Reading a nanobody interface with FeoA, round by round

The starting design is a nanobody that sits against ferrous iron transport protein A (FeoA) from Flavobacteriales, using its CDR3 loop and a broad face of its framework. The structures and binding outcomes described here are computational predictions, and none has been measured.

Target: MTTLLDLEIEKKAIILEVLPSPLSAKMAEMGIIEGEELSLTFKAPFGDPIAIEMNGSLLSLRKNEASLVKIQLI

Starting nanobody: EVQLQASGGGFVQPGGSLRLSCAASGYPVSDLYIGWFRQAPGKEREFVSAITPGPGGRTYYADSVKGRFTISRDNSKNTVYLQMNSLRAEDTATYYCAPIIPLWDDRYDELRGYWGQGTQVTVSS

Predicted structure:
Amino acid sequence: MTTLLDLEIEKKAIILEVLPSPLSAKMAEMGIIEGEELSLTFKAPFGDPIAIEMNGSLLSLRKNEASLVKIQLI
Amino acid sequence: EVQLQASGGGFVQPGGSLRLSCAASGYPVSDLYIGWFRQAPGKEREFVSAITPGPGGRTYYADSVKGRFTISRDNSKNTVYLQMNSLRAEDTATYYCAPIIPLWDDRYDELRGYWGQGTQVTVSS
């Protein structure tokens, strides 16, 4: 299963699914929903945090948050 | 009003140096990851460097700038700096500083998506 943790820097992806969690509502509020495009801009050592760009906004996610986001490379 | 303002760009010869400044207003600059990014004409914006929040500062660099650029923070001036040494023509770009805000951190929502106008760095002989 390919998740946001697997995305390489400067690569783009489309969100396939956001796995259910206590964070799902916050993720949806921030636009992390099926069908949206994102790119990875920064990854700290050990993959935590990462920074993605989505609709012109920079968001950082912890490793456990990023693992909830299934993606398809584009 | 809460802002980040990049400045310090200019024209410089290959091998030269510049220091960029990223001044924060309305919040302590140490509260957030602050990143430097750059965009050359016709290219996508790319990550350059970042410094962690907190009283200390762990630093991160894109491979293309390691050993040449240094990010630092001066909390007394509420400013993050990017010292650029051994500049090359490929470093020519508009440089932006931007906060990298955690998903769960609502304190700084008004800074999300803030890029400003940036500062132009041109490296040419």
């Amino acid at each position: 299963m390919t998740t946001l943790l697997d995305l390489e820097i400067e690569k783009k992806a489309i969100i396939l699914e956001v796995l259910p969690s206590p964070l799902s509502a916050k993720m949806a509020e921030m636009g992390i929903i099926e069908g949206e495009e994102l790119s990875l801009t920064f990854k700290a050592p050990f993959g935590d945090p990462i920074a993605i760009e989505m609709n012109g906004s920079l968001l950082s996610l912890r490793k456990n948050e990023a693992s909830l986001v299934k993606i398809q490379l584009i | 009003e809460v802002q980040l303002q990049a400045s310090g760009g200019g024209f410089v010869q290959p091998g030269g140096s510049l220091r960029l400044s990223c001044a924060a207003s309305g919040y302590p600059v140490s509260d957030l990851y602050i990143g430097w990014f750059r965009q050359a004409p016709g290219k996508e914006r790319e990550f350059v460097s970042a410094i962690t929040p907190g009283p200390g500062g762990r630093t991160y660099y894109a491979d293309s700038v390691k050993g040449r650029f240094t990010i630092s923070r001066d909390n007394s001036k509420n400013t993050v700096y990017l010292q650029m040494n051994s500049l090359r023509a490929e470093d020519t770009a508009t440089y932006y500083c931007a906060p990298i805000i955690p998903l769960w951190d609502d304190r700084y929502d008004e800074l999300r998506g803030y890029w400003g106008q940036g500062t132009q760095v041109t490296v040419s002989s």

Numbering runs sequentially along each chain, not by an antibody scheme. The binder's Tyr33, Phe37, Phe47 and Tyr60 cover a patch around the target's Phe42. In CDR3, Ile100 lies on the target's Leu58, the backbones of Ile101 and Leu103 hydrogen-bond to the target's Ser60, and Leu103 rests on a target helix carrying Lys26, Met27 and Met30. Each round makes substitutions in the best binder so far, the incumbent, and is compared with it.

Round 1 tries A50S/P102D. Ala50 in CDR2 only grazes the target's Phe42, and Pro102 in CDR3 its Ser60. The pair is computed to be favorable and is carried forward. Both new residues remain marginal, but Ile101 gains the target's Leu59 and Leu103 its Glu65, while Tyr33 moves from the target's Phe42 and Pro49 to Ser60. The benefit may come from a resettled interface, and neither substitution can be credited alone.

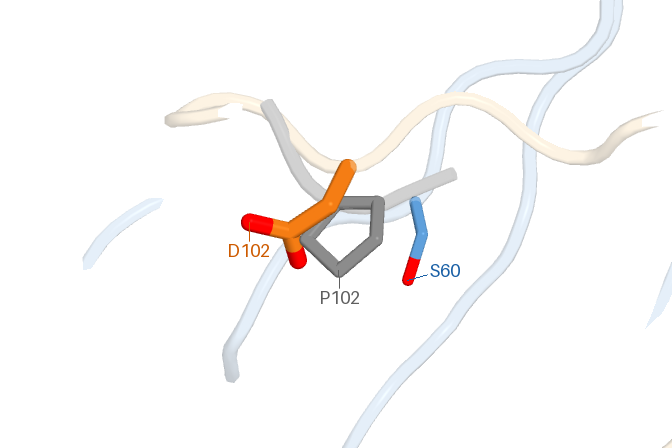
P102D beside the target's Ser60, with the old side chain gray, the new one orange and target residues blue. Dashes in these pictures mark polar contacts in a single prediction; the text counts only contacts that most of the models share.

Round 2 makes Y108M/R112N in CDR3, where Tyr108 lies against the target's Met30 and Leu59 and Arg112 brushes its Ser57. The result is computed to be unfavorable. Asn112 hydrogen-bonds to the target's Ser57, but Met108 keeps only Met30. A flexible chain may cover this hydrophobic patch less well than a ring.

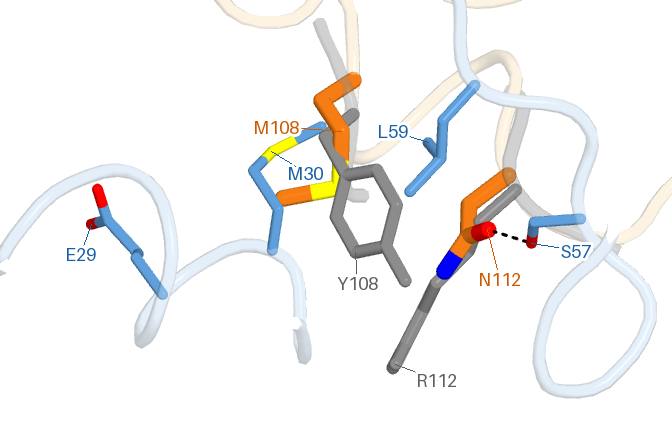
Y108M/R112N with the target's Glu29, Met30, Ser57 and Leu59.

Round 3 changes the same lightly engaged arginine alone, with R112T. This is computed to be unfavorable. Thr112 forms a hydrogen bond with the target's Ser57, yet Tyr108 loses the target's Leu59. Arg112 may therefore matter through its effect on the surrounding loop.

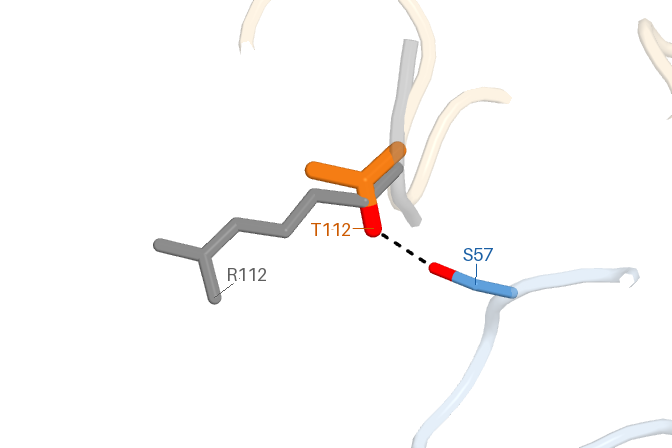
R112T beside the target's Ser57.

Round 4 introduces Y33E/I101D. Tyr33 in CDR1 contacts the target's Ser60, while Ile101 touches its Met30 and Leu59 and pairs backbones with Leu58 and Ser60. The combination is computed to be strongly unfavorable. The variant cannot be placed reliably on the target, so its contacts are unknown. Burying carboxylates on a largely nonpolar surface is a plausible cost.

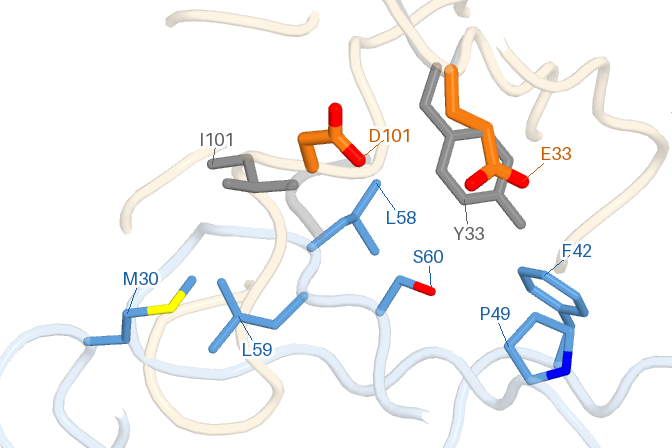
Y33E/I101D laid onto the earlier pose, with the target's Met30, Phe42, Pro49, Leu58, Leu59 and Ser60.

Round 5 tests R112Y, again replacing the arginine that skims the target's Ser57. The tyrosine is computed to be unfavorable. It lies against that serine, but Tyr108 again loses the target's Leu59. Every replacement so far at 112 has coincided with this loss, suggesting that arginine helps position residue 108.

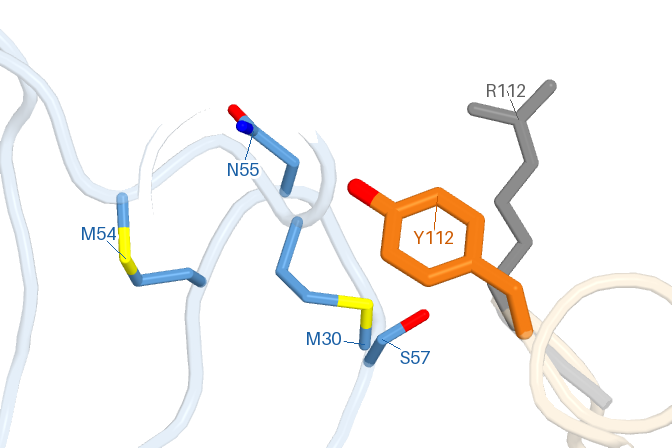
R112Y among the target's Met30, Met54, Asn55 and Ser57.

In round 6, I100F/Y108R replaces the isoleucine on the target's Leu58 and Ser60 and the tyrosine on its Met30 and Leu59. Together they are computed to be unfavorable. Phe100 reaches the target's Phe42 and Ala51 but leaves Ser60. Arg108 keeps the target's Met30 and forms a salt bridge with Glu29, though it loses Leu59 and approaches the like-charged Lys26. Leu103 also loses its backbone bond to the target's Ser60, so the new contacts seem to come at the expense of CDR3's fit.

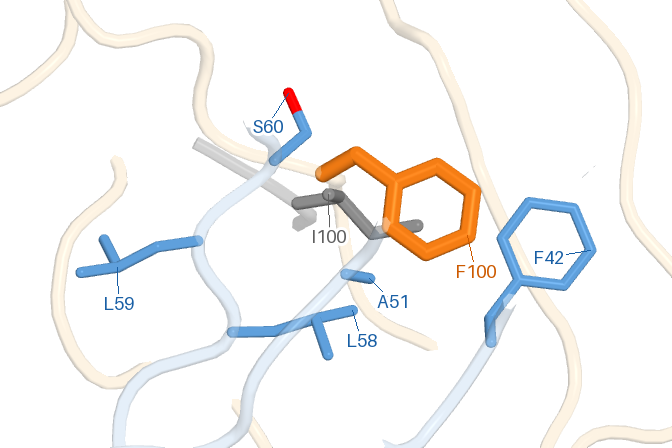
I100F with the target's Phe42, Ala51, Leu58, Leu59 and Ser60.

Round 7 makes I101V, removing a single carbon from the side chain that touches the target's Met30 and Leu59. The change is computed to be unfavorable. Val101 keeps the backbone bonds to the target's Leu58 and Ser60 but loses both side-chain contacts. Isoleucine's extra reach appears to matter even when the backbone pairing is intact.

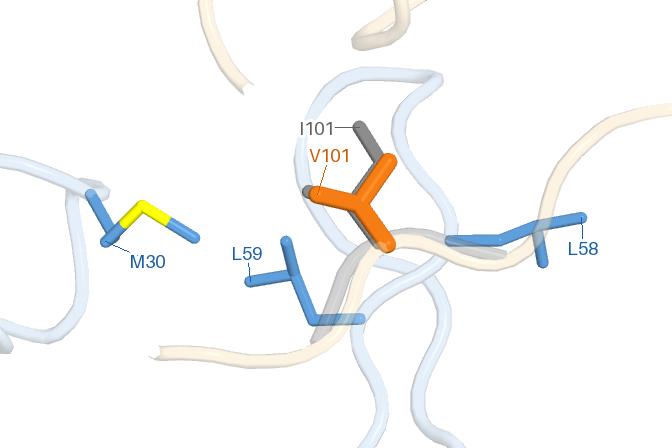
I101V with the target's Met30, Leu58 and Leu59.

Round 8 combines Y33A/P99W. Tyr33 rests on the target's Ser60, and Pro99 in CDR3 only skirts its Leu58. This variant is computed to be unfavorable. Ala33 makes no lasting contact, Trp99 engages no more than proline did, and Leu103 loses the target's Lys26. The lost ring probably leaves a gap, though tryptophan could also disturb the loop.

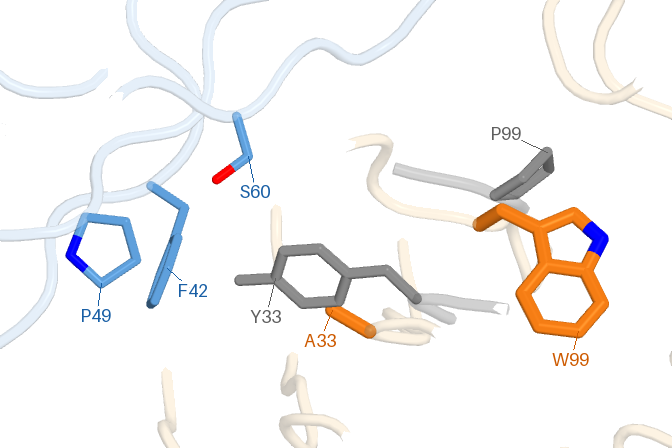
Y33A/P99W with the target's Phe42, Pro49 and Ser60.

Round 9 tries S50Y, where the serine sits just within reach of the target's Phe42. The substitution is computed to be unfavorable. Tyr50 does meet that phenylalanine, but Tyr33 loses the target's Ser60, the binder's Tyr60 loses Ala44, and Leu103 loses Lys26. Despite some gains elsewhere, a large ring here seems to crowd its neighbors.

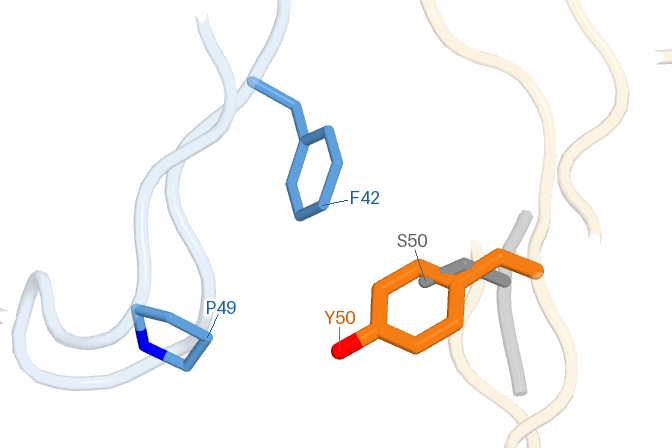
S50Y near the target's Phe42 and Pro49.

Round 10 pairs D106E/Y108F. Asp106 in CDR3 has slight contact with the target's Lys26, and Tyr108 covers its Met30 and Leu59. The effect is computed to be about neutral, and the incumbent stays. Glu106 finds no consistent partner, while Phe108 keeps both hydrophobic contacts. Unless the changes cancel, the ring at 108 matters more than its hydroxyl.

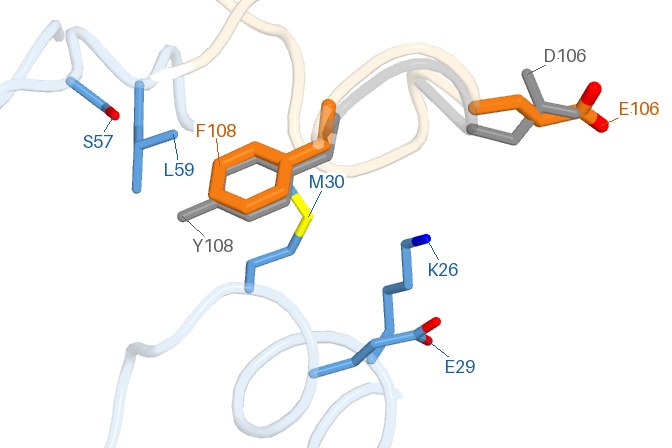
D106E/Y108F with the target's Lys26, Glu29, Met30, Ser57 and Leu59.

Round 11 makes D102P/Y108W, restoring proline where aspartate grazes the target's Met30 and Ser60, and enlarging the ring on its Met30 and Leu59. The pair is computed to be favorable and joins Ser50 in the new incumbent. Trp108 keeps both contacts and adds the target's Ser57, while Pro102 stays peripheral. Asp105 gains a backbone-mediated hydrogen bond to the target's Lys26, although Ile101 loses Leu59 and Leu103 loses Lys26 and its bond to Ser60. The broader indole is a plausible source of the gain, but proline may also help by stiffening the loop.

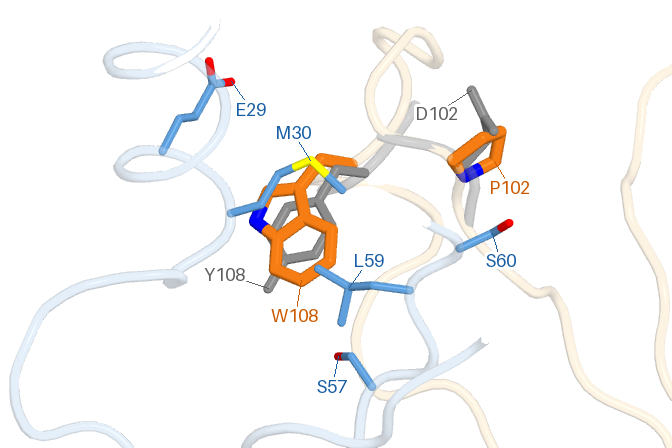
D102P/Y108W with the target's Glu29, Met30, Ser57, Leu59 and Ser60.

Round 12 tests G57E/W108Y. The binder's Gly57 in CDR2 has no regular partner, whereas Trp108 spans the target's Met30, Ser57 and Leu59. The outcome is computed to be strongly unfavorable. Neither new residue holds a contact, and Ile101 loses the target's Met30. Tyrosine reached this patch in earlier designs, so its smaller size is an incomplete explanation, and replacing a flexible glycine may contribute.

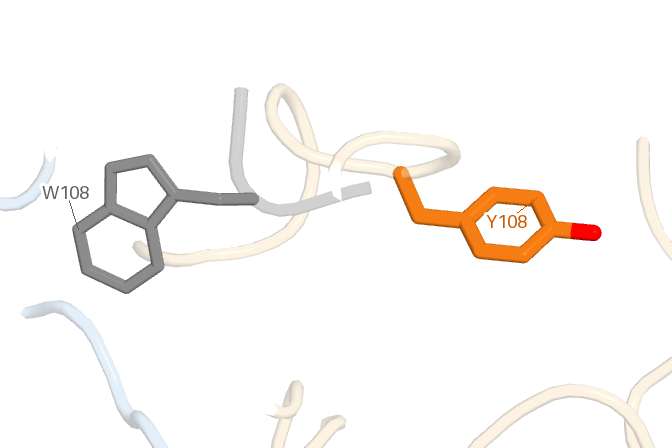
W108Y, with the old binder laid onto the new pose and no target residue near enough to draw.

Round 13 applies Y33F, removing the hydroxyl from the ring that contacts the target's Ser60. This is computed to be favorable, and Phe33 is kept. It touches the target's Phe42 as well as Ser60. Ile100 gains the target's Leu59 and Leu103 recovers its backbone bond to Ser60, though the binder's Tyr60 loses Pro49. A purely nonpolar ring probably settles more easily beside the target's phenylalanine.

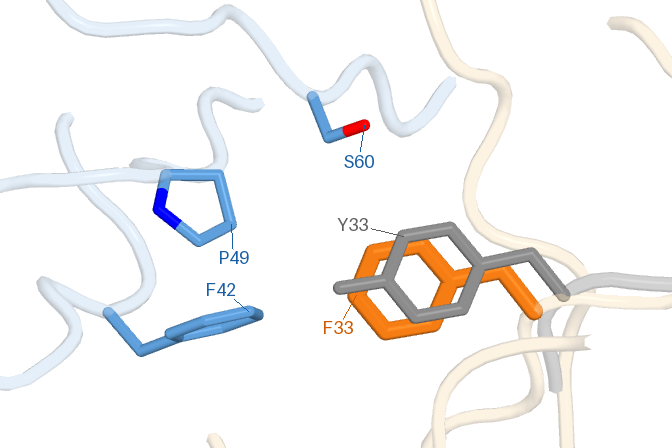
Y33F with the target's Phe42, Pro49 and Ser60.

Round 14 makes I100L/I101V. Ile100 lies along the target's Leu58, Leu59 and Ser60, and Ile101 touches its Met30. These conservative substitutions are computed to be strongly unfavorable. Leu100 keeps the target's Leu58 but trades Leu59 and Ser60 for Ala51. Val101 retains its backbone bonds and again misses the target's Met30. Side-chain shape seems to count here as well as hydrophobicity.

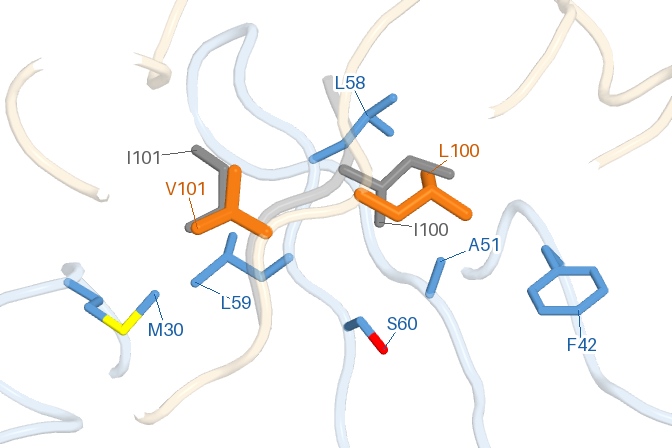
I100L/I101V with the target's Met30, Phe42, Ala51, Leu58, Leu59 and Ser60.

Round 15 tries W108Y/R112Y, replacing the indole across the target's Met30, Ser57 and Leu59 and the arginine at the edge of Ser57. The pair is computed to be strongly unfavorable. Tyr112 rests on the target's Ser57, but Tyr108 holds only Met30, and Asp105 loses its bond to Lys26. This echoes round 5, and the smaller ring at 108 may compound the loss.

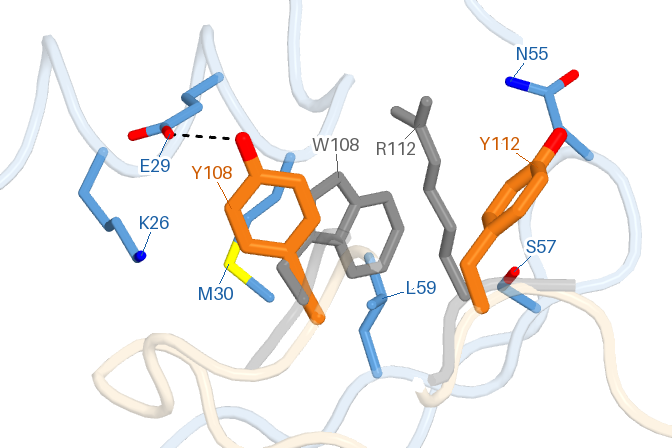
W108Y/R112Y with the target's Lys26, Glu29, Met30, Asn55, Ser57 and Leu59.

In round 16, F33L/I101L alters the ring on the target's Phe42 and Ser60 and the isoleucine on its Met30. The two leucines are computed to be strongly unfavorable. Leu33 retains only a faint touch on the target's Ser60. Leu101 preserves the backbone pairing and adds a hydrogen bond to the target's Ser60, but loses Met30. Trp104 newly reaches the target's Arg62 and Glu65, apparently without making up for the lost hydrophobic contacts.

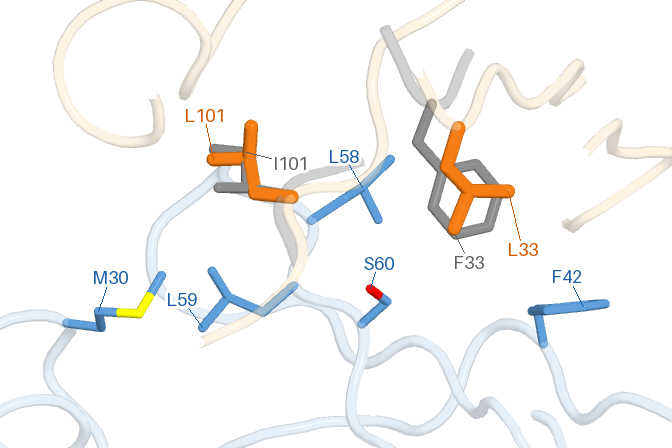
F33L/I101L with the target's Met30, Phe42, Leu58, Leu59 and Ser60.

Round 17 introduces P102M/G113L in CDR3. Pro102 skims the target's Met30 and Ser60, and the backbone of Gly113 hydrogen-bonds to its Ser57. The variant is computed to be strongly unfavorable. Met102 stays marginal, while Leu113 contacts the target's Glu53, Gly56, Ser57 and Leu58 and forms a backbone bond with Gly56. However, Ile100 loses the target's Leu59, Ile101 swaps Met30 for Leu59, and Asp105 loses Lys26. Replacing both a proline and a glycine may reshape the loop.

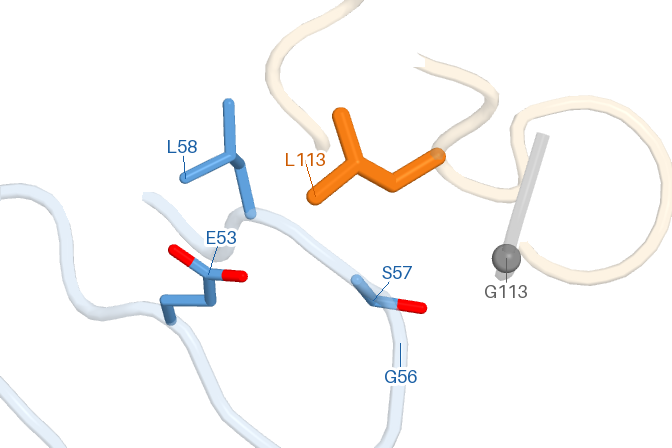
G113L with the target's Glu53, Gly56, Ser57 and Leu58.

The best design overall is the incumbent from round 13, carrying Y33F/A50S/Y108W. Its predicted binding is far better than that of the start, and its interface is modelled with confidence.

Final nanobody: EVQLQASGGGFVQPGGSLRLSCAASGYPVSDLFIGWFRQAPGKEREFVSSITPGPGGRTYYADSVKGRFTISRDNSKNTVYLQMNSLRAEDTATYYCAPIIPLWDDRWDELRGYWGQGTQVTVSS

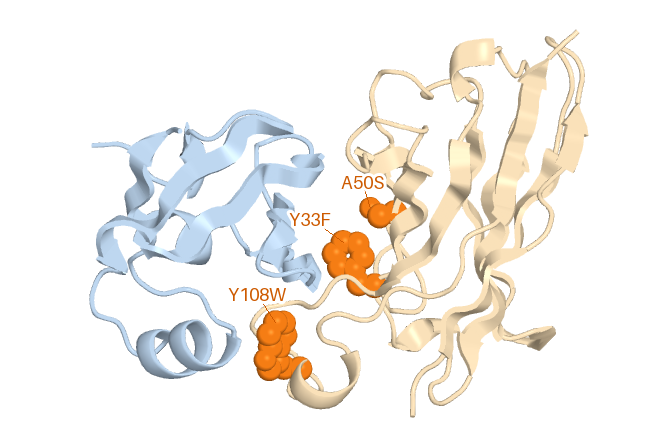
The final complex, with the target pale blue, the binder pale orange and side chains that differ from the start as orange spheres.

The predictions favor a binder that pairs its CDR3 backbone with the target's Leu58 and Ser60 and covers the nonpolar surface on either side. On the binder, that means isoleucine at 100 along the target's strand, isoleucine at 101 reaching the target's Met30, and an aromatic at 108, preferably tryptophan, across the target's Met30, Ser57 and Leu59. Around the target's Phe42, they favor phenylalanine at binder position 33 and a small residue at 50. The binder's Phe37, Phe47, Tyr60, Leu103 and Trp115 also carry the interface, as does a salt bridge from Glu44 to the target's Lys12, though none was varied.

The predictions also favor keeping the binder's Arg112 and, less certainly, Gly57 and Gly113. They argue against acids at 33 and 101 together, bulk at 50, and shortening or rebranching the CDR3 isoleucines. Above all, they disfavor gaining a hydrogen bond or salt bridge at the rim at the cost of hydrophobic contact with the target's Met30 and Leu59.